Student: The target is an RCK N-terminal domain-containing protein from Bacteroidota. Its site combines exposed strand backbone, a hydrophobic patch and charges of both signs, so a binder must cover greasy surface while satisfying the polar groups beside it. Ours is a nanobody, numbered sequentially rather than by an antibody scheme.

The target sequence is: MKKFEILLVVKSTAPVIEKLKNHNNINIHLANDEEQAIDQMSARNIDIIVYEGSADFSLRNKLKSLKTILRPDAEIVEYDERNLNALPDDLKMAMEKINSKYDGMPKFFEGPELD

The starting nanobody is: QVQLQESGGGLVQAGDSLRLSCAASGRTDNLLTMGWFRQAPGKEREFVAGINLYDGNTHYADFVKGRFTISRDNVKNTVYLQMNSLKPEDTAVYYCAASAIYGISESPEEYDYWGQGTQVTVSS

Co-folded model of the target and the binder:
């Protein structure tokens, strides 16, 4: 069964993993910087790229550019580290956007565990 | 940019024990899972054991529960596979694998990096 592929671009601390680790409709991929993000986006079919809203301006712009080049159909979700509880709903909205974009195609990521 | 090096394989007799090691080097800071697969001649590569580097949880294939134990070095990027009560059917090339994906998968395609393998041969 296919799951949503989520790339977390975060520093060495990963409170986002703790928020998301028990969701069975996603696979969490970790990158600590842009070089690892390139590696993951090149090697994996990434559906959603998540980064911290307070991240370095340079990193934010590079991730947007990389998404356009490597995974143009991926969605970007910026989370506010001061309101991490909103992240699961933001991811659900991104998943719905991806699913509606591919309506009528043979690919489905939706399952009963979607939050 | 990640290299995995297995060691500890060899020829042993049925009933013997053997300990495999896998050392990870390079850009290892985003690795979340490490594990062991094996491949006997003419067979597909199959999952043996895995460990979640984030929380230390382990998972074993049904055929090896009770005989094999996966563990890690707390200060090094090294995992071990302790294999006890070896049987001739355990004869295979054992591969170390690592992933930046959270969670232990039995599917080889979920692993980003692979070692070159170490031969384990168990004679009767």
């Amino acid at each position: 069964m296919k799951k949503f592929e989520i790339l977390l671009v975060v520093k060495s601390t990963a409170p986002v993993i703790e928020k998301l680790k028990n969701h069975n409709n996603i696979n969490i991929h970790l990158a600590n910087d842009e070089e690892q993000a390139i590696d993951q986006m090149s090697a994996r079919n990434i559906d959603i790229i998540v980064y911290e809203g307070s991240a370095d301006f340079s990193l934010r712009n590079k991730l947007k550019s990389l998404k356009t080049i490597l995974r143009p159909d991926a969605e970007i979700v910026e989370y506010d580290e001061r309101n991490l509880n909103a992240l699961p709903d933001d991811l659900k909205m991104a998943m719905e956007k991806i699913n509606s974009k591919y309506d009528g195609m043979p690919k489905f990521f939706e399952g009963p565990e979607l939050d | 940019q990640v290299q995995l090096q297995e060691s500890g394989g060899g020829l042993v007799q049925a009933g013997d024990s053997l300990r495999l090691s896998c050392a990870a080097s390079g850009r290892t800071d985003n690795l979340l899972t490490m594990g062991w697969f094996r491949q006997a001649p003419g067979k597909e590569r199959e999952f043996v054991a895995g460990i979640n580097l984030y929380d230390g949880n382990t998972h074993y294939a049904d055929f090896v529960k009770g005989r094999f134990t996966i563990s890690r070095d707390n200060v090094k990027n090294t995992v071990y596979l302790q294999m006890n009560s070896l049987k001739p059917e355990d004869t295979a090339v054992y591969y170390c694998a690592a992933s930046a994906i959270y969670g232990i998968s039995e599917s080889p395609e979920e692993y980003d990096y692979w070692g070159q393998g170490t031969q384990v041969t168990v004679s009767s």

How do they meet?

Tutor: All structures and binding outcomes here are computational estimates, and none has been measured. The nanobody's CDR3 pairs with the backbone of target strand residues I28 and L30, and also reaches target R44. CDR1 meets the target from L30 to Q36, while CDR2 lies against the helix carrying target I17 and E18. Each step is compared with the best design so far, the reference.

Student: What happens with Y113→W, in CDR3?

Tutor: Predicted affinity falls sharply. The tyrosine only grazes target Q40, yet with tryptophan there is no reliable bound model. The larger ring may be hard to accommodate, though so slight a contact explains little.

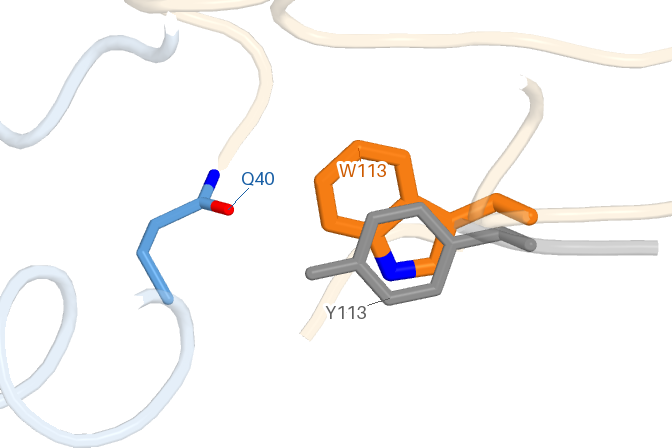
Y113→W near target Q40, with the old side chain gray, the new one orange and target residues blue. Throughout, dashed lines are the polar contacts of just the one model drawn; the text goes by what most predictions agree on, which may be fewer bonds.

Student: And R27→N, in CDR1?

Tutor: It brings a large fall in predicted affinity. The arginine forms salt bridges with target D33 and E35 and rests against Q36, whereas the variant cannot be placed with confidence. Asparagine is neutral and probably too short to span that acidic pair.

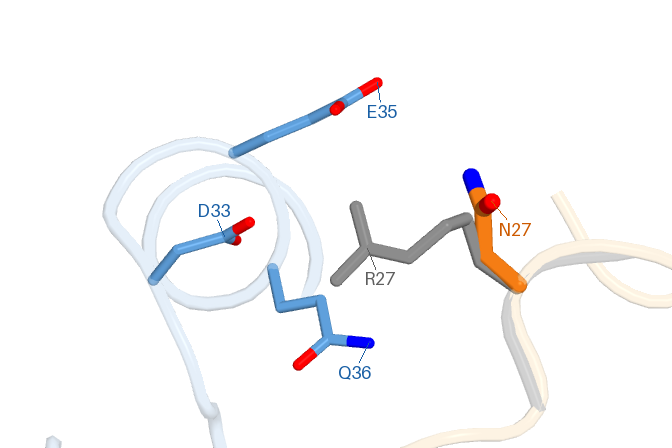
R27→N, overlaid on the reference pose, with target D33, E35 and Q36.

Student: What about A100→G, in CDR3?

Tutor: Predicted affinity falls steeply. The alanine makes a backbone-to-backbone hydrogen bond with target L30. Glycine has the same bonding groups but gives no dependable pose, perhaps because losing the methyl loosens the loop.

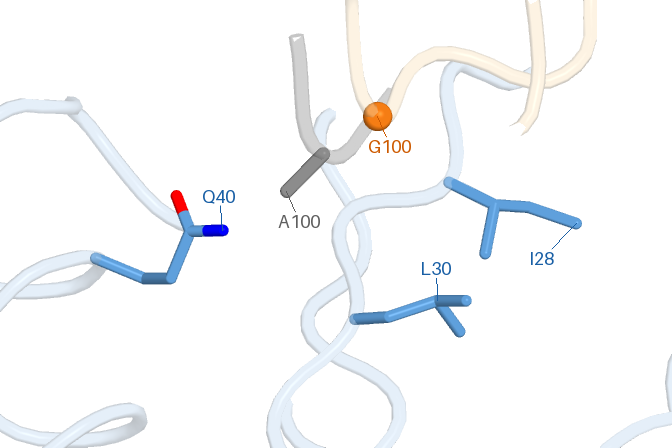
A100→G beside target I28, L30 and Q40.

Student: How does R27→L fare?

Tutor: Far below the reference in predicted affinity. Leucine offers hydrocarbon for packing but cannot form the salt bridges to target D33 and E35, and the binding mode becomes uncertain. Together with asparagine, it suggests that this position needs positive charge, reach or both.

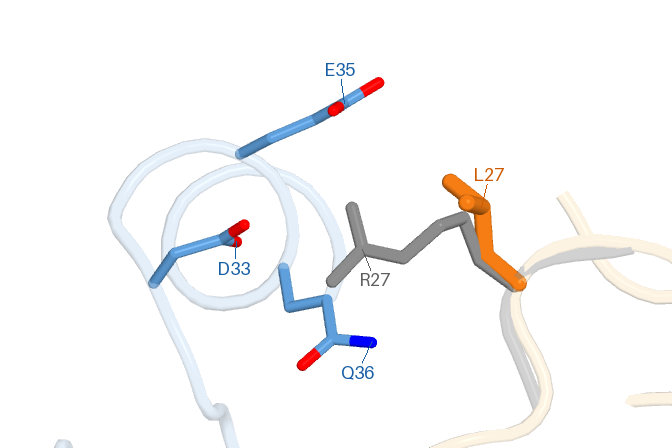
R27→L, superimposed on the reference pose, near target D33, E35 and Q36.

Student: What does A100→L do?

Tutor: Predicted affinity falls a long way, and no convincing complex emerges. Leucine may crowd the close approach that backbone pairing with target L30 requires. Since glycine also loses, alanine seems to balance compactness and rigidity.

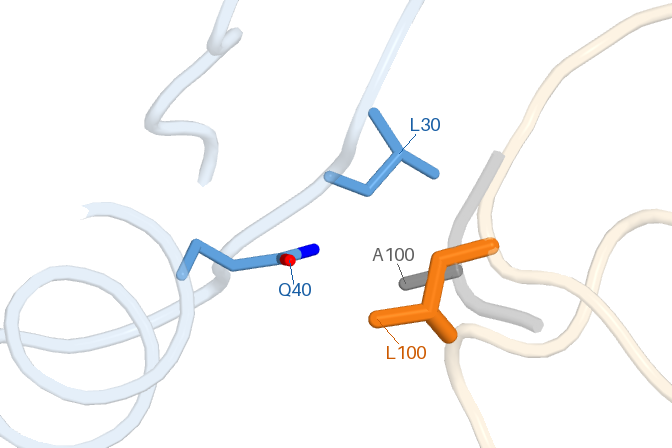
A100→L with target L30 and Q40.

Student: And I101→M, next along CDR3?

Tutor: Predicted affinity rises, and this becomes the reference. Isoleucine lies against target H29, while methionine touches both H29 and N27. Its longer, unbranched chain plausibly stretches better along the strand. Elsewhere, binder E110 gains a salt bridge with target R44, which may contribute.

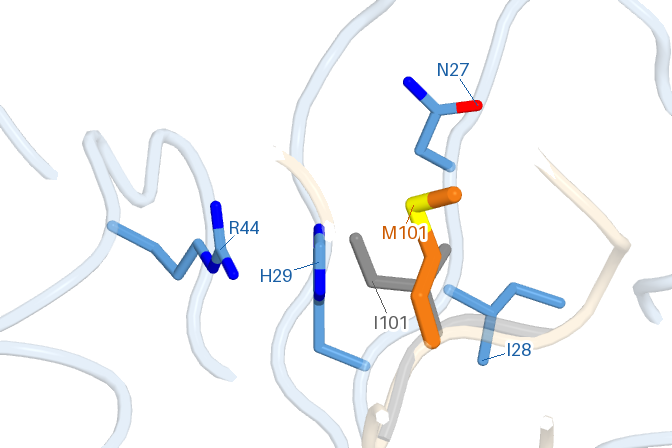
I101→M among target N27, I28, H29 and R44.

Student: With M101 carried forward, what comes of N30→F in CDR1?

Tutor: A sharp fall in predicted affinity. The asparagine nestles against target L30 and Q36, hydrogen bonding to Q36 and to the L30 backbone. A phenyl ring can make neither bond, and the variant has no trustworthy pose.

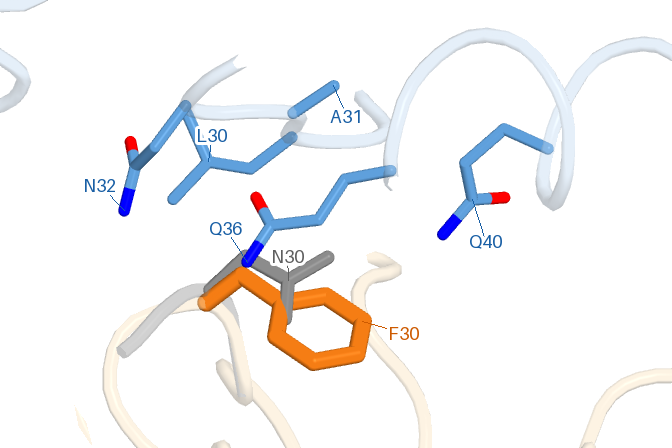
N30→F near target L30, N32 and Q36.

Student: What about N30→R?

Tutor: Predicted affinity again falls heavily, with the placement unresolved. Arginine can donate hydrogen bonds, but it probably overshoots the spot where asparagine links target L30 and Q36. Polarity alone appears insufficient.

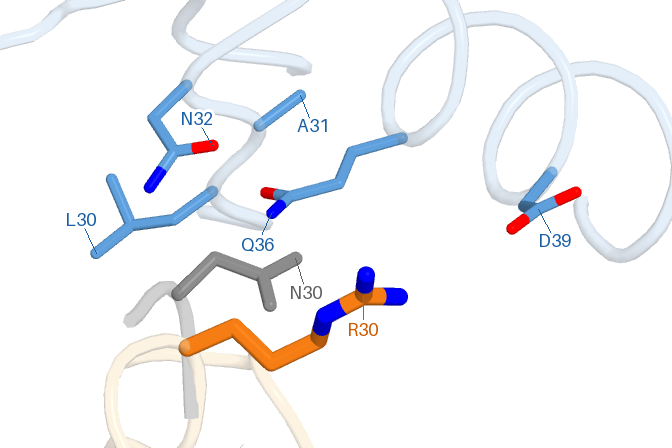
N30→R with target L30, N32, Q36 and D39.

Student: And N30→I?

Tutor: The fall in predicted affinity is large here too. Isoleucine is nearer asparagine's size, but its branched hydrocarbon cannot hydrogen bond to target L30 or Q36. No reliable arrangement replaces the old one.

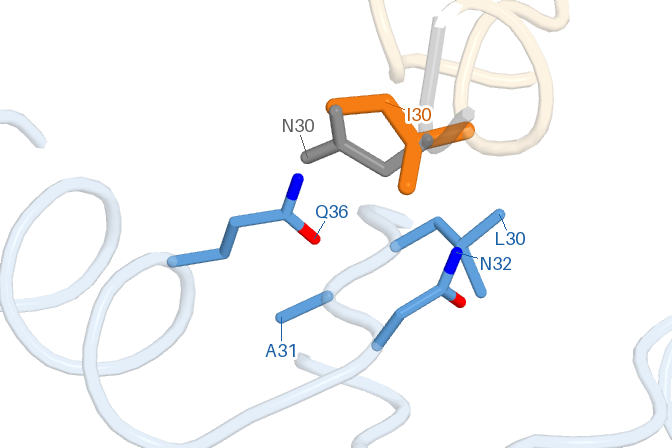
N30→I beside target L30, A31, N32 and Q36.

Student: What does M101→R change?

Tutor: Predicted affinity holds about level, so methionine stays. Arginine keeps the packing against target H29 and trades packing on N27 for a hydrogen bond to it. A long, flexible chain seems to serve here whether charged or not.

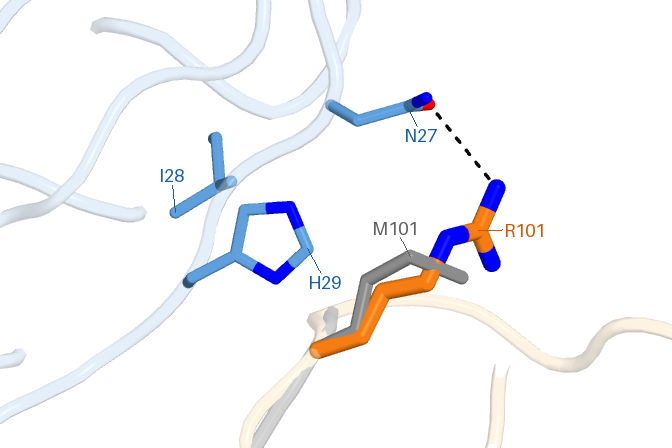
M101→R alongside target N27, I28 and H29.

Student: How about E109→D, also in CDR3?

Tutor: It leaves predicted affinity essentially unchanged, and E109 is retained. Both residues hydrogen bond to target R44 through their own backbone, which is probably why shortening the side chain matters little.

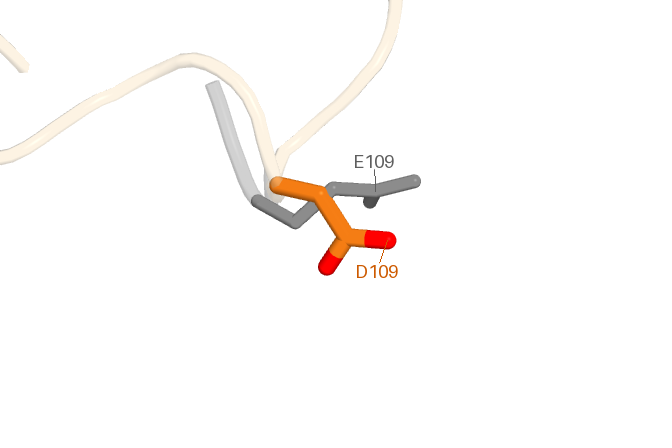
E109→D, with no target residue near enough to draw.

Student: What follows from Y54→P, in CDR2?

Tutor: Predicted affinity falls drastically. In the reference, tyrosine covers target A14, I17 and E18, with hydrogen bonds to E18 and the A14 backbone. Proline lacks both the aromatic face and the hydroxyl, and may distort the loop. Its complex cannot be modelled confidently.

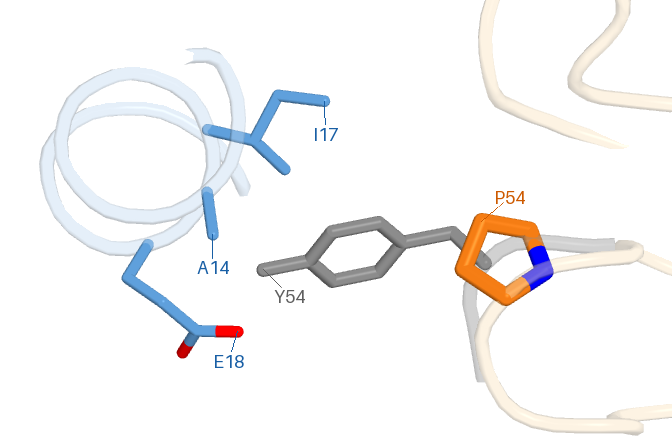
Y54→P, laid over the reference pose, with target A14, I17 and E18.

Student: And M101→P?

Tutor: This step sends predicted affinity far down, leaving no credible pose. Proline lacks methionine's reach across target N27 and H29. Its constrained backbone may also disturb binder A100 and Y102, which both pair with the target strand.

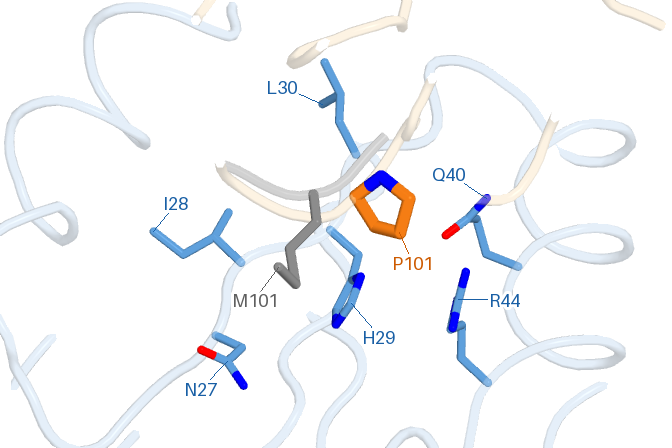
M101→P, placed on the reference pose, near target N27, I28, H29 and L30.

Student: What happens with Y113→V?

Tutor: Predicted affinity stays about the same, and the reference keeps tyrosine. That residue now just brushes target D39, and valine makes no lasting contact. The ring therefore looks dispensable, which fits the idea that tryptophan's trouble is bulk.

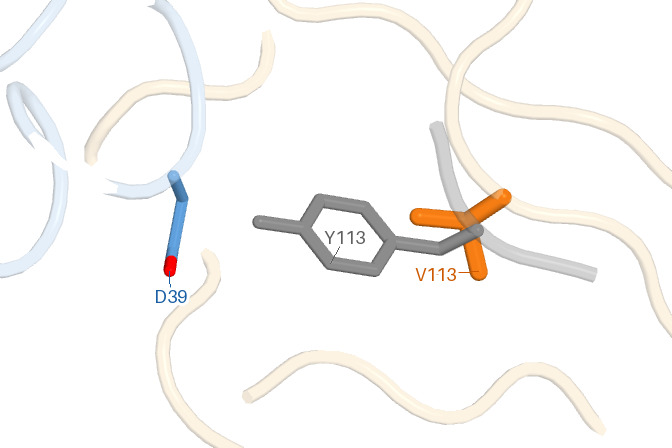
Y113→V near target D39.

Student: What about S99→A, in CDR3?

Tutor: Predicted affinity falls sharply, although neither residue steadily touches the target. The losses lie elsewhere: binder N30's hydrogen bond to target Q36, binder L32's packing against target I17, and binder E109's backbone bond to target R44. The serine hydroxyl may help organize the loops from within, though these contacts do not show how.

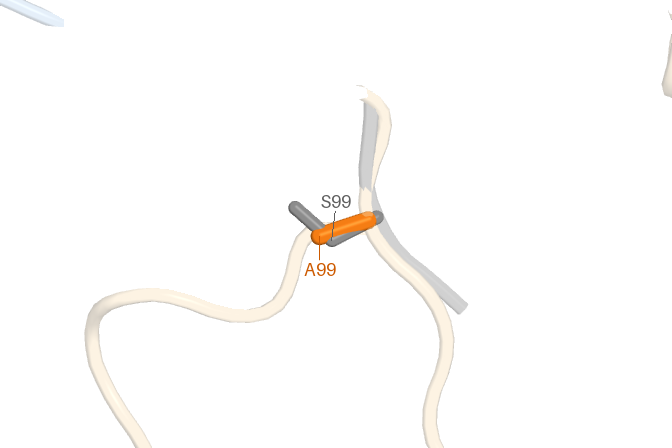
S99→A, with no target residue close enough to appear.

Student: How does Y54→K compare?

Tutor: Predicted affinity falls, though less than with proline. Lysine could in principle pair with target E18, but it finds no stable contact. Binder L32 also loses its packing against target I17, and binder Y102 against target I28. Tyrosine's broad ring may help seat this whole hydrophobic region.

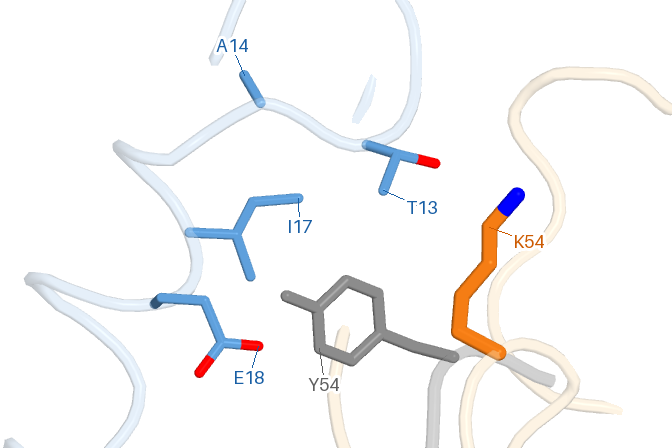
Y54→K with target T13, A14, I17 and E18.

Student: And N30→L?

Tutor: There is a steep fall in predicted affinity, and the pose is uncertain. Leucine roughly mimics asparagine's shape without the amide, which points to the hydrogen bonds with target L30 and Q36 as the important feature.

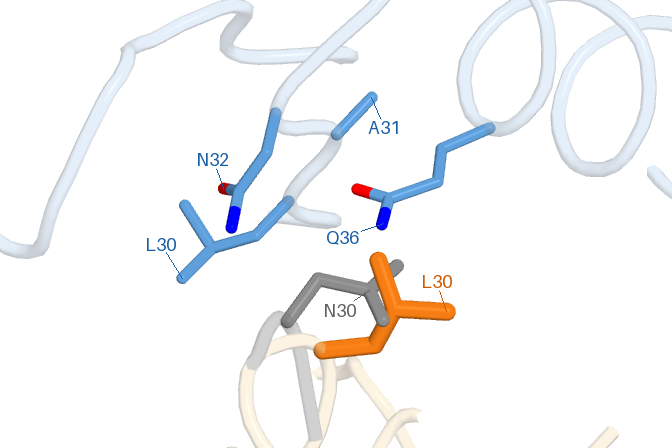
N30→L among target L30, A31, N32 and Q36.

Student: What does E110→R do, in CDR3?

Tutor: Predicted affinity rises, so the mutation joins M101 in the reference. Glutamate's salt bridge with target R44 gives way to one between arginine and target E5, while the backbone hydrogen bond to R44 survives. Binder D29 loses its hydrogen bonds to target N32, but the new charge pairing apparently outweighs those losses.

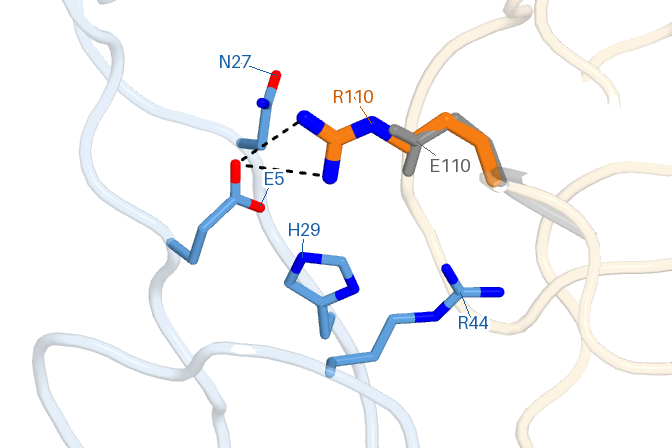
E110→R near target E5, N27, H29 and R44.

Student: On that reference, what about G103→Q in CDR3?

Tutor: It gives a rise in predicted affinity and is kept. Glycine has no persistent target contact, whereas glutamine lies against target N27 and hydrogen bonds to the backbones of I26 and I28. Its amide can both donate and accept, which probably suits an exposed strand edge.

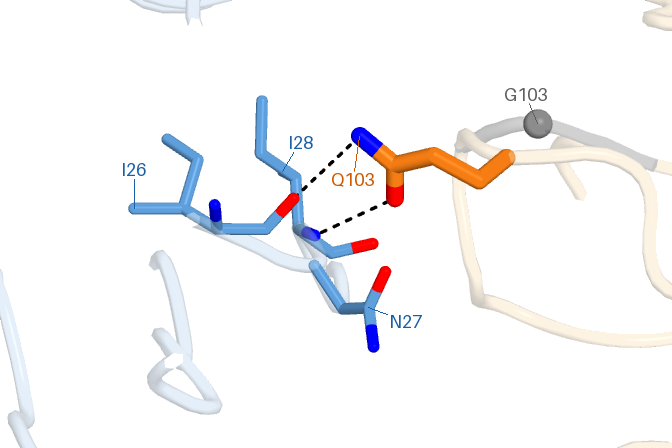
G103→Q beside target I26, N27 and I28.

Student: Which design comes out best overall?

Tutor: The one carrying I101→M/G103→Q/E110→R, all in CDR3. Its predicted affinity is far above that of the start, and its interface is modelled with confidence.

Its sequence is: QVQLQESGGGLVQAGDSLRLSCAASGRTDNLLTMGWFRQAPGKEREFVAGINLYDGNTHYADFVKGRFTISRDNVKNTVYLQMNSLKPEDTAVYYCAASAMYQISESPERYDYWGQGTQVTVSS

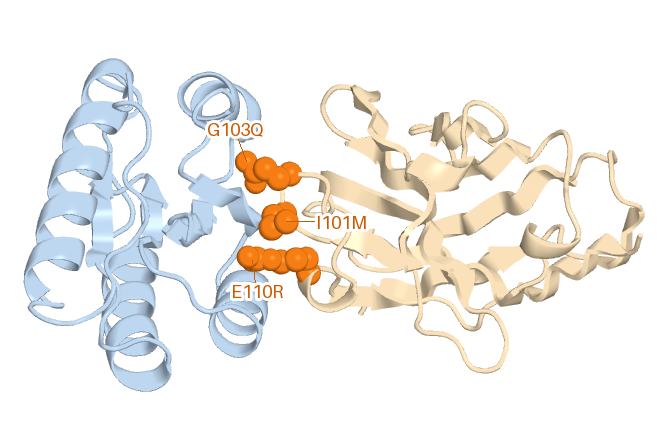
The whole final complex, with the target pale blue, the binder pale orange and side chains that differ from the start as orange spheres.

Student: So what does this target want from a binder?

Tutor: The predictions favor a CDR3 that follows the target strand. Binder A100 and Y102 provide backbone pairing, a long flexible side chain at 101 covers target N27 and H29, and glutamine at 103 extends the hydrogen bonding. Further along, arginine at binder 110 reaches target E5, while the binder backbone at 109 and 110, together with D112, holds target R44.

In the other loops, they favor arginine at binder 27 for target D33 and E35, asparagine's small amide at 30 for target L30 and Q36, and tyrosine at 54 against the target helix. Binder S99 is worth keeping despite its lack of steady target contact. On the binder, the predictions argue against proline at 54 or 101, lysine at 54, glycine or leucine at 100, shorter neutral residues at 27, hydrophobic or long residues at 30, and tryptophan at 113.